Side-chain swaps in an antibody against a DUF3081 family protein

The antibody covered a surface of the DUF3081 family protein made of one face of a helix, parts of the neighbouring strands, and two loops. One loop was rich in aspartate and tyrosine, and the other presented a phenylalanine beside a histidine.

Target sequence: MDNKLTIKEFLRVFDCVRSSGKLLDNRYVLDEISAWHDYDGYTCWLGYKDVTVTLMFHGSLKIEFDKSSNYSDFTNQCLAMITANHSVKES

Starting heavy and light variable domains: VH: EVQLVESGAEVKKPGASVKVSCKASGYTIGDYELTWVRQAPGQGLEWMGWILSKRGLTNYAQRLQGRVTMTTDTSTSTAYMELRSLRSDDTAVYYCARSPTFAELINPDTRYPWGQGTLVTVSS VL: DIQMTQSPSSLSASVGDRVTITCRASQSDNSIFNWYQQKPGKAPKLLISAAFFLQSGVPSRFSGSGSGTDFTLTISSLQPDDFATYYCQQDYNGPLTFGQGTKLEIK

All structures and outcomes were computed, and none was confirmed by experiment. Numbering runs sequentially along each chain. Antibody residues are marked heavy or light, and all others belong to the target. Each variant was made from, and compared with, the working design, meaning the best found up to that point.

1. Light D91N replaced an aspartate in CDR-L3 that lay against His58 and hydrogen-bonded to it. The variant was predicted to bind far worse and was dropped. The model could not place the asparagine reliably. Since the two side chains are nearly the same size, the carboxylate itself probably mattered as a partner for the histidine.

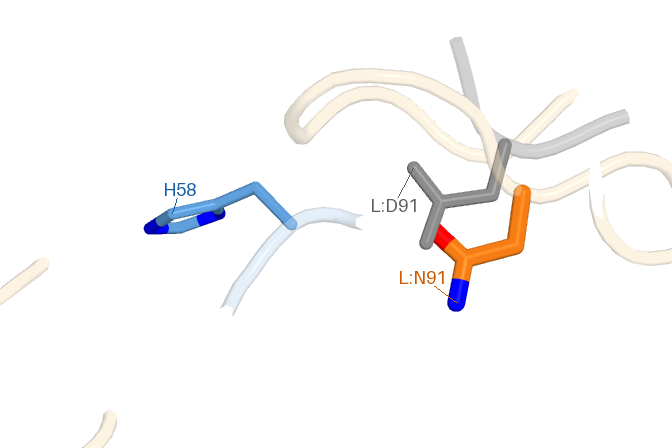
Light D91N beside His58, with the old side chain in gray, the new one in orange and target residues in blue. Dashes in these pictures mark polar contacts in a single prediction; a bond that most other predictions lack is treated as absent in the text.

2. Heavy F102L changed a CDR-H3 phenylalanine that rested on Cys44 and Leu55 and formed a main-chain hydrogen bond with Gly41. The swap was predicted to boost binding, and the variant became the working design. Leucine kept that bond and touched Tyr42, Leu55 and Met56. A smaller, flexible side chain may have fitted this hydrophobic patch better than a ring, even though heavy Tyr32, Glu33 and Arg55 each gave up a contact.

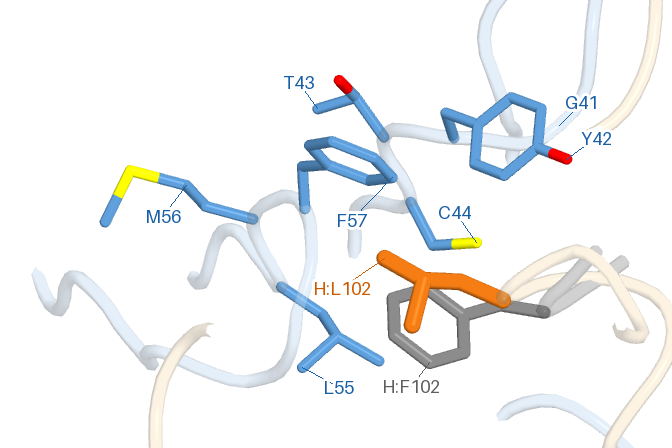
Heavy F102L among Gly41, Tyr42, Cys44, Leu55 and Met56.

3. Heavy A103G removed a CDR-H3 methyl group at a position that touched His37 and Gly41 and made a main-chain hydrogen bond with the latter. By the model, the variant was less likely to bind, so it was set aside. Glycine preserved the bond but not the packing, and light Phe53 lost touch with Arg12. The site seemed to need nonpolar bulk, and glycine may also have loosened the loop.

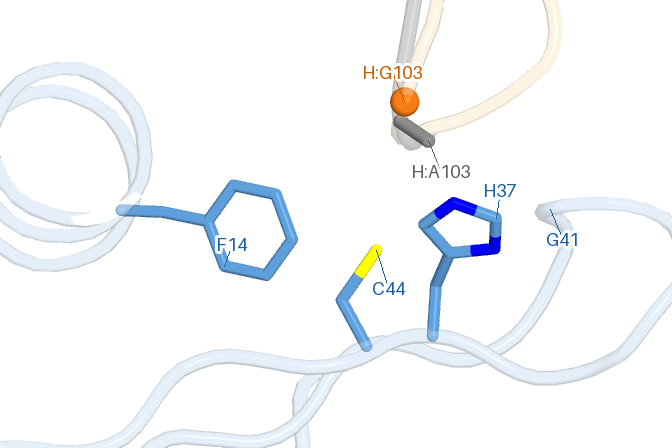
Heavy A103G near Phe14, His37 and Gly41.

4. Heavy Y32H exchanged a CDR-H1 tyrosine that by now only grazed Tyr42. The swap was predicted to diminish binding and was not kept. Histidine made the same marginal contact, so the interface offered no clear explanation.

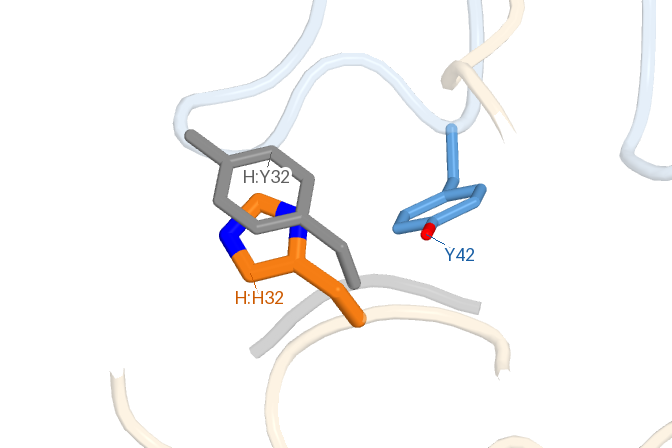
Heavy Y32H next to Tyr42.

5. Light I32L replaced a CDR-L1 isoleucine, lying against Gly59, with its isomer. This variant was predicted to bind worse, and isoleucine stayed. Leucine still touched Gly59. The contacts did not account for the loss, although branching next to the backbone may have suited the loop better.

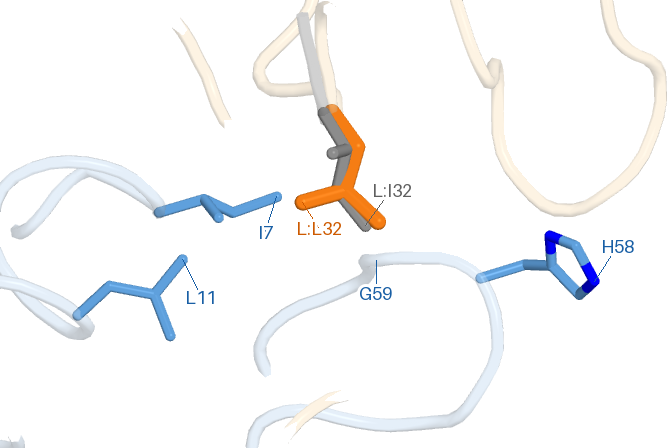
Light I32L near Ile7, Leu11, His58 and Gly59.

6. Heavy A103I enlarged the alanine that touched His37 and Gly41. The variant was more likely to bind, by the model, and became the working design, carrying heavy Leu102 with it. Isoleucine kept both contacts and the main-chain bond to Gly41, and it also reached Phe14 on the helix. The progression from glycine through alanine to isoleucine suggested a hydrophobic space that rewarded filling.

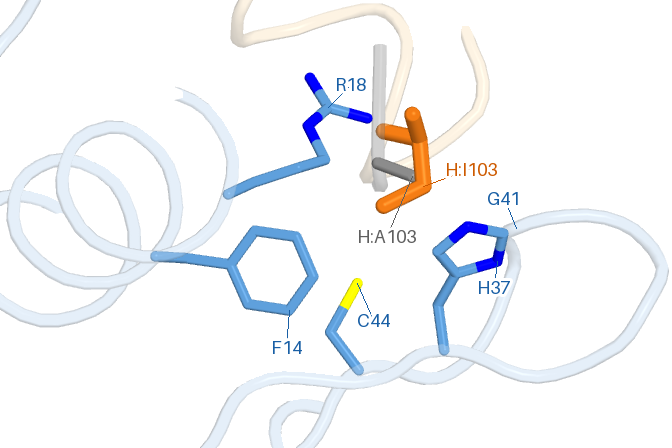
Heavy A103I with Phe14, His37 and Gly41.

7. Light A50F put a ring in place of a CDR-L2 alanine that brushed Lys8 and Leu11. The swap was predicted to diminish binding sharply and was discarded. Phenylalanine settled on Leu11, and several heavy-chain contacts returned. However, light Ile32 lost Ile7, light Phe52 lost Arg12, and heavy Leu102 lost Met56. The ring probably acted as a wedge, shifting the antibody against the helix.

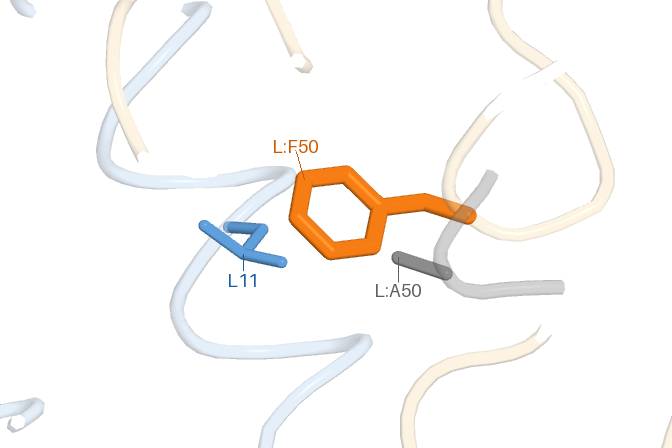
Light A50F beside Leu11.

8. Heavy T58I altered a CDR-H2 threonine that had no lasting contact with the target. Predicted binding was essentially unchanged, and the working design stood. Isoleucine also stayed clear of the target, which likely explained the tolerance despite small contact shifts around Phe57 and Ser60.

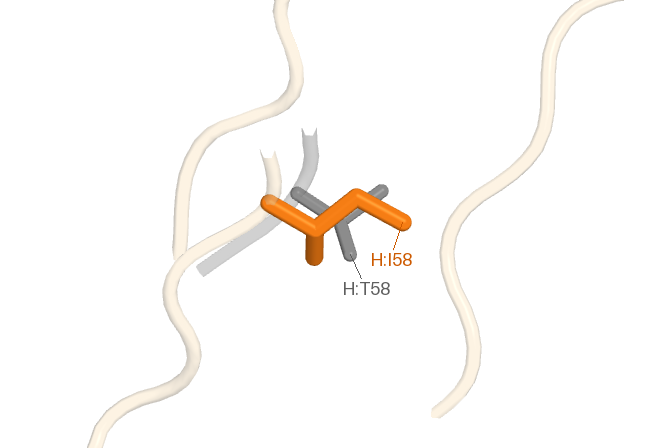
Heavy T58I, with no target residue close enough to be drawn.

9. Heavy N107D placed a negative charge at a CDR-H3 position that only skimmed Arg18. The variant was predicted to bind about as well as before and was not adopted. Aspartate made no stable contact with the target. An opposite charge nearby apparently offered little unless the side chains actually paired.

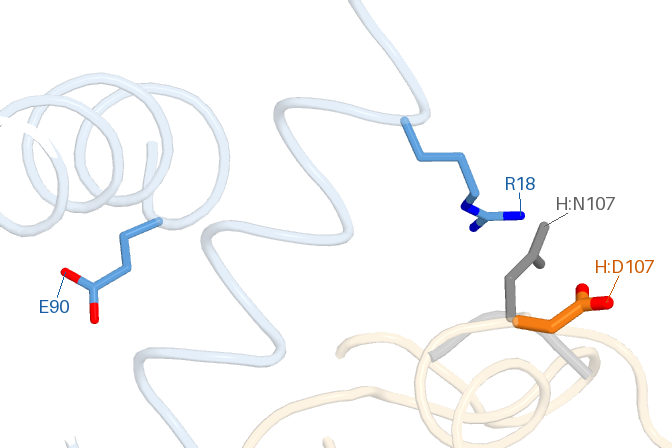
Heavy N107D in the vicinity of Arg18 and Glu90.

10. Heavy E33R reversed the charge of a CDR-H1 glutamate that touched Phe57, hydrogen-bonded to His58 and shared a backbone hydrogen bond with Tyr42. The model made this variant far less likely to bind, and glutamate was retained. Only the bond to Tyr42 survived. Heavy Trp50 also lost its hold on His58, and heavy Leu102 left Met56. Arginine is long and cannot accept a hydrogen bond through its side chain, so it probably disrupted the whole arrangement around the histidine.

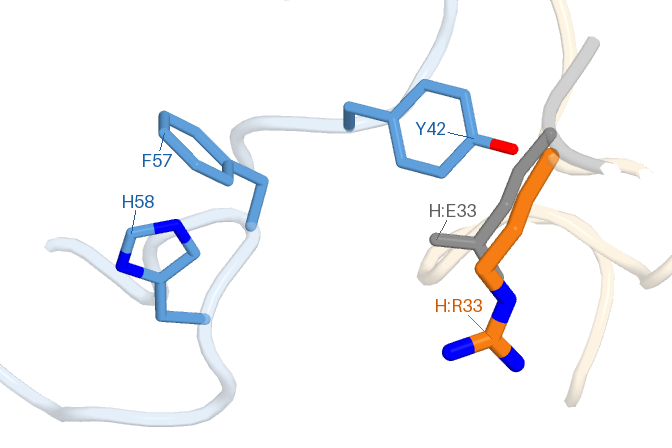
Heavy E33R with Tyr42, Phe57 and His58.

11. Light F53V shortened a CDR-L2 phenylalanine that lay across Leu11, Arg12 and Asp15. The variant was predicted to bind worse and was dropped. Valine held none of these contacts, and light Asn93 lost its main-chain bond to His58, although light Ala51 gained a contact with Lys8. Valine was evidently too short to span the helix face as the ring had.

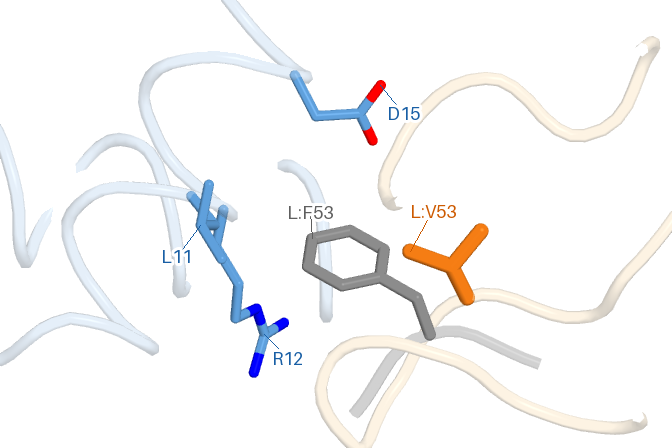
Light F53V facing Leu11, Arg12 and Asp15.

12. Heavy T101V exchanged the hydroxyl for a methyl group on a CDR-H3 threonine that sat against Gly41 and Tyr42. The swap was predicted to diminish binding, so threonine remained. Valine touched the same residues, but neighbouring heavy Leu102 lost its bond to Gly41 and its contact with Tyr42. With the shape nearly unchanged, the hydroxyl may have been what kept the loop in position.

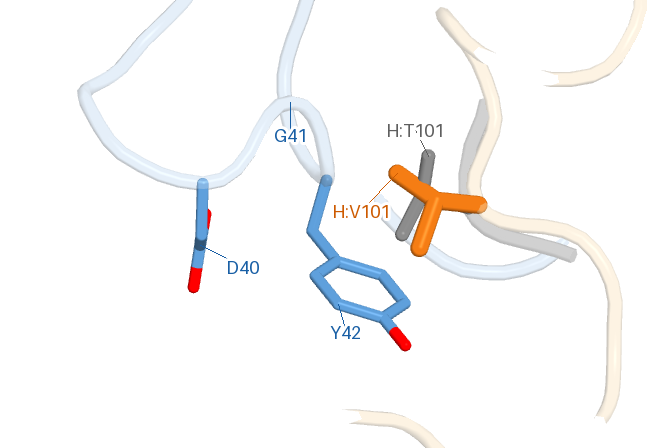
Heavy T101V against Asp40, Gly41 and Tyr42.

13. Heavy R55K replaced a CDR-H2 arginine that formed salt bridges with Asp38 and Asp40. The swap made no appreciable difference to predicted binding and was not carried forward. Lysine paired with Asp40 alone and also leaned on Tyr42, while light Asn93 lost a hydrogen bond to Ser60. Either positive side chain seemed adequate for this acidic loop.

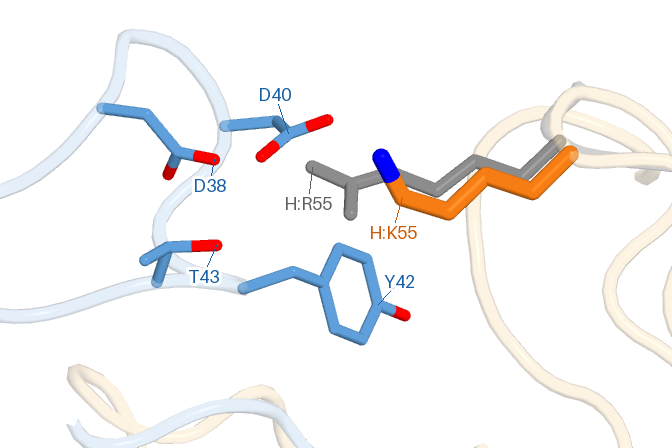
Heavy R55K near Asp38, Asp40 and Tyr42.

14. Heavy T101K put a long, charged side chain where threonine met Gly41 and Tyr42. The variant was predicted to bind much worse and was rejected. Lysine touched Tyr42 and hydrogen-bonded to the backbone of Asp40, but it no longer packed against Gly41. Farther away, light Phe53 lost Asp15 and light Ser63 met the target's Ser91. The new bond apparently could not offset a poor fit that shifted the complex.

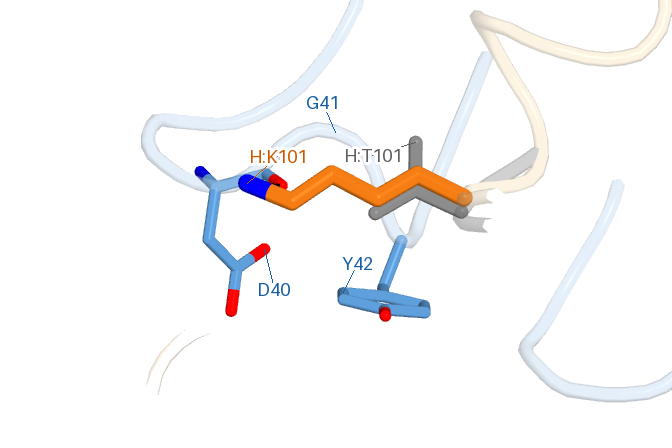
Heavy T101K beside Asp40, Gly41 and Tyr42.

15. Light L96K introduced a charge in place of a CDR-L3 leucine that made only glancing contact with His58. By the model, the variant was less likely to bind, and leucine was kept. Lysine was just as distant, but heavy Glu33 lost its contact with Phe57. A positive charge may have disturbed the acidic side chains around His58.

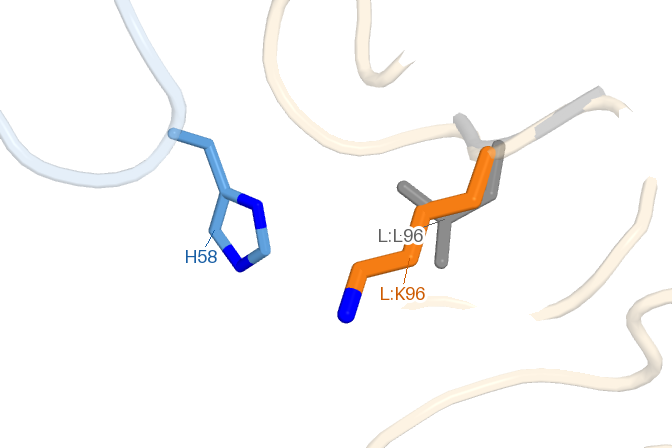
Light L96K near His58.

16. Heavy T101Y substituted a large aromatic residue for the threonine against Gly41 and Tyr42. A steep fall in binding was predicted, and the variant was discarded. Tyrosine touched only Tyr42. Heavy Leu102 lost its bond to Gly41 and moved from Tyr42 and Met56 toward Leu11, while heavy Ile106 met His37. The ring seemed too bulky for the site and likely displaced CDR-H3.

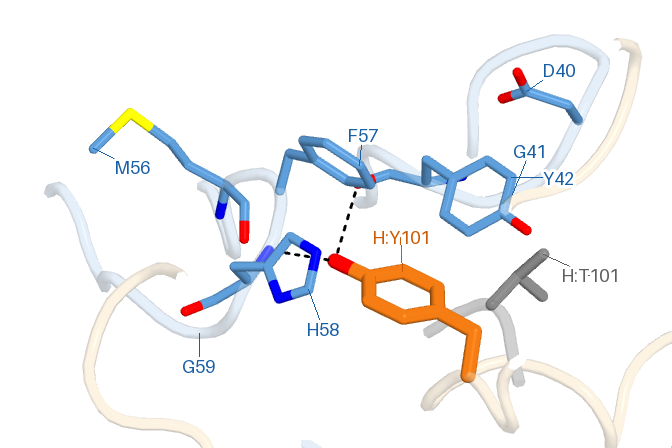
Heavy T101Y among Asp40, Gly41, Tyr42, Met56, Phe57 and His58.

17. Light D91F replaced the aspartate that touched and hydrogen-bonded to His58 with a nonpolar ring. The variant was predicted to bind worse and was not kept. Phenylalanine lay against the histidine but could not form the bond. Both replacements at this position thus pointed to the value of the carboxylate. Ring packing may have softened the loss relative to asparagine, though that swap was made in an earlier design.

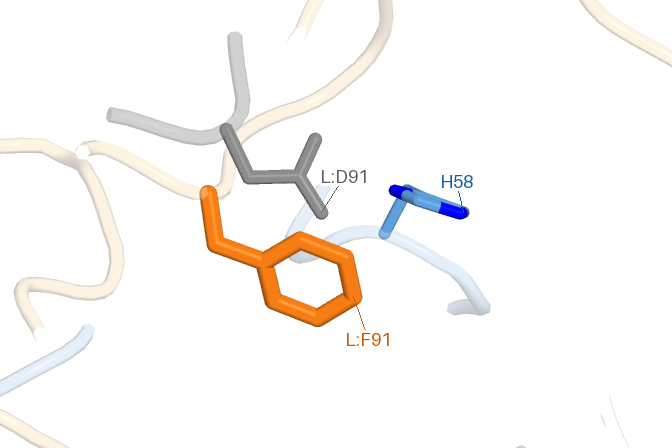
Light D91F against His58.

18. Heavy T101S trimmed a methyl group from the threonine on Gly41 and Tyr42. The variant was about as likely to bind, by the model, and threonine stayed. Serine kept both contacts, and the only loss was the bond from light Asn93 to Ser60. Taken with valine, lysine and tyrosine, this suggested that the position needed both small size and a hydroxyl.

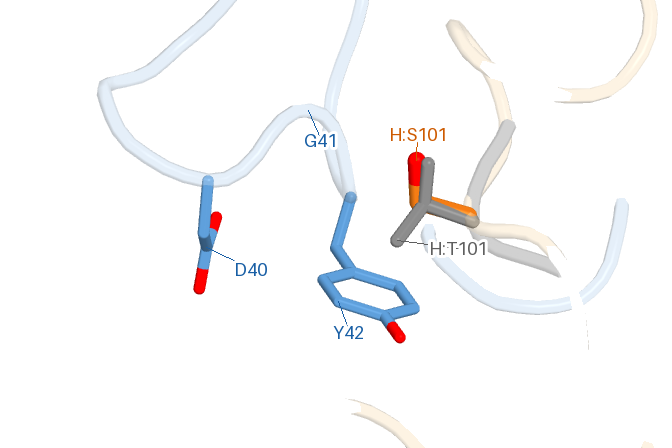
Heavy T101S with Asp40, Gly41 and Tyr42.

The best design overall was variant 6, which carried heavy F102L and A103I. It was predicted to bind far better than the starting antibody, with moderate confidence in the modelled interface.

Final heavy and light variable domains: VH: EVQLVESGAEVKKPGASVKVSCKASGYTIGDYELTWVRQAPGQGLEWMGWILSKRGLTNYAQRLQGRVTMTTDTSTSTAYMELRSLRSDDTAVYYCARSPTLIELINPDTRYPWGQGTLVTVSS VL: DIQMTQSPSSLSASVGDRVTITCRASQSDNSIFNWYQQKPGKAPKLLISAAFFLQSGVPSRFSGSGSGTDFTLTISSLQPDDFATYYCQQDYNGPLTFGQGTKLEIK

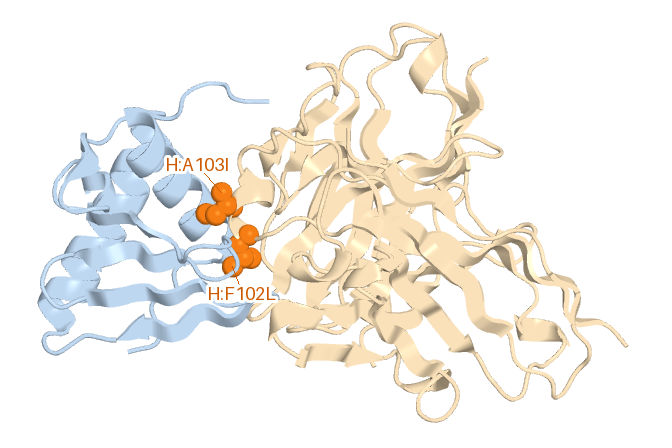
The whole final complex, with the target in pale blue, the antibody in pale orange and the side chains that differ from the start as orange spheres.

Against this target, the predictions favored a CDR-H3 that bonded to Gly41 through its main chain and filled the adjoining hydrophobic surface with aliphatic side chains. Heavy Leu102 covered Tyr42, Cys44, Leu55 and Met56, and heavy Ile103 reached Phe14 and His37. Just before them, heavy position 101 was best held by threonine or serine.

Around His58, the predictions favored carboxylates at heavy position 33 and light position 91. Heavy Trp50 also engaged this histidine and Phe57, though it was never varied. The acidic loop accepted arginine or lysine at heavy position 55. Along the helix, the model preferred a broad ring at light position 53, a small residue at light position 50, and isoleucine over leucine at light position 32.

The changes to avoid, by the same predictions, were positive charge near His58, loss of either carboxylate, bulk at heavy position 101 or light position 50, and trimming heavy position 103 or light position 53. Swaps at heavy positions 58 and 107 made little difference, but sparse contact did not guarantee tolerance, as heavy Tyr32 and light Leu96 showed.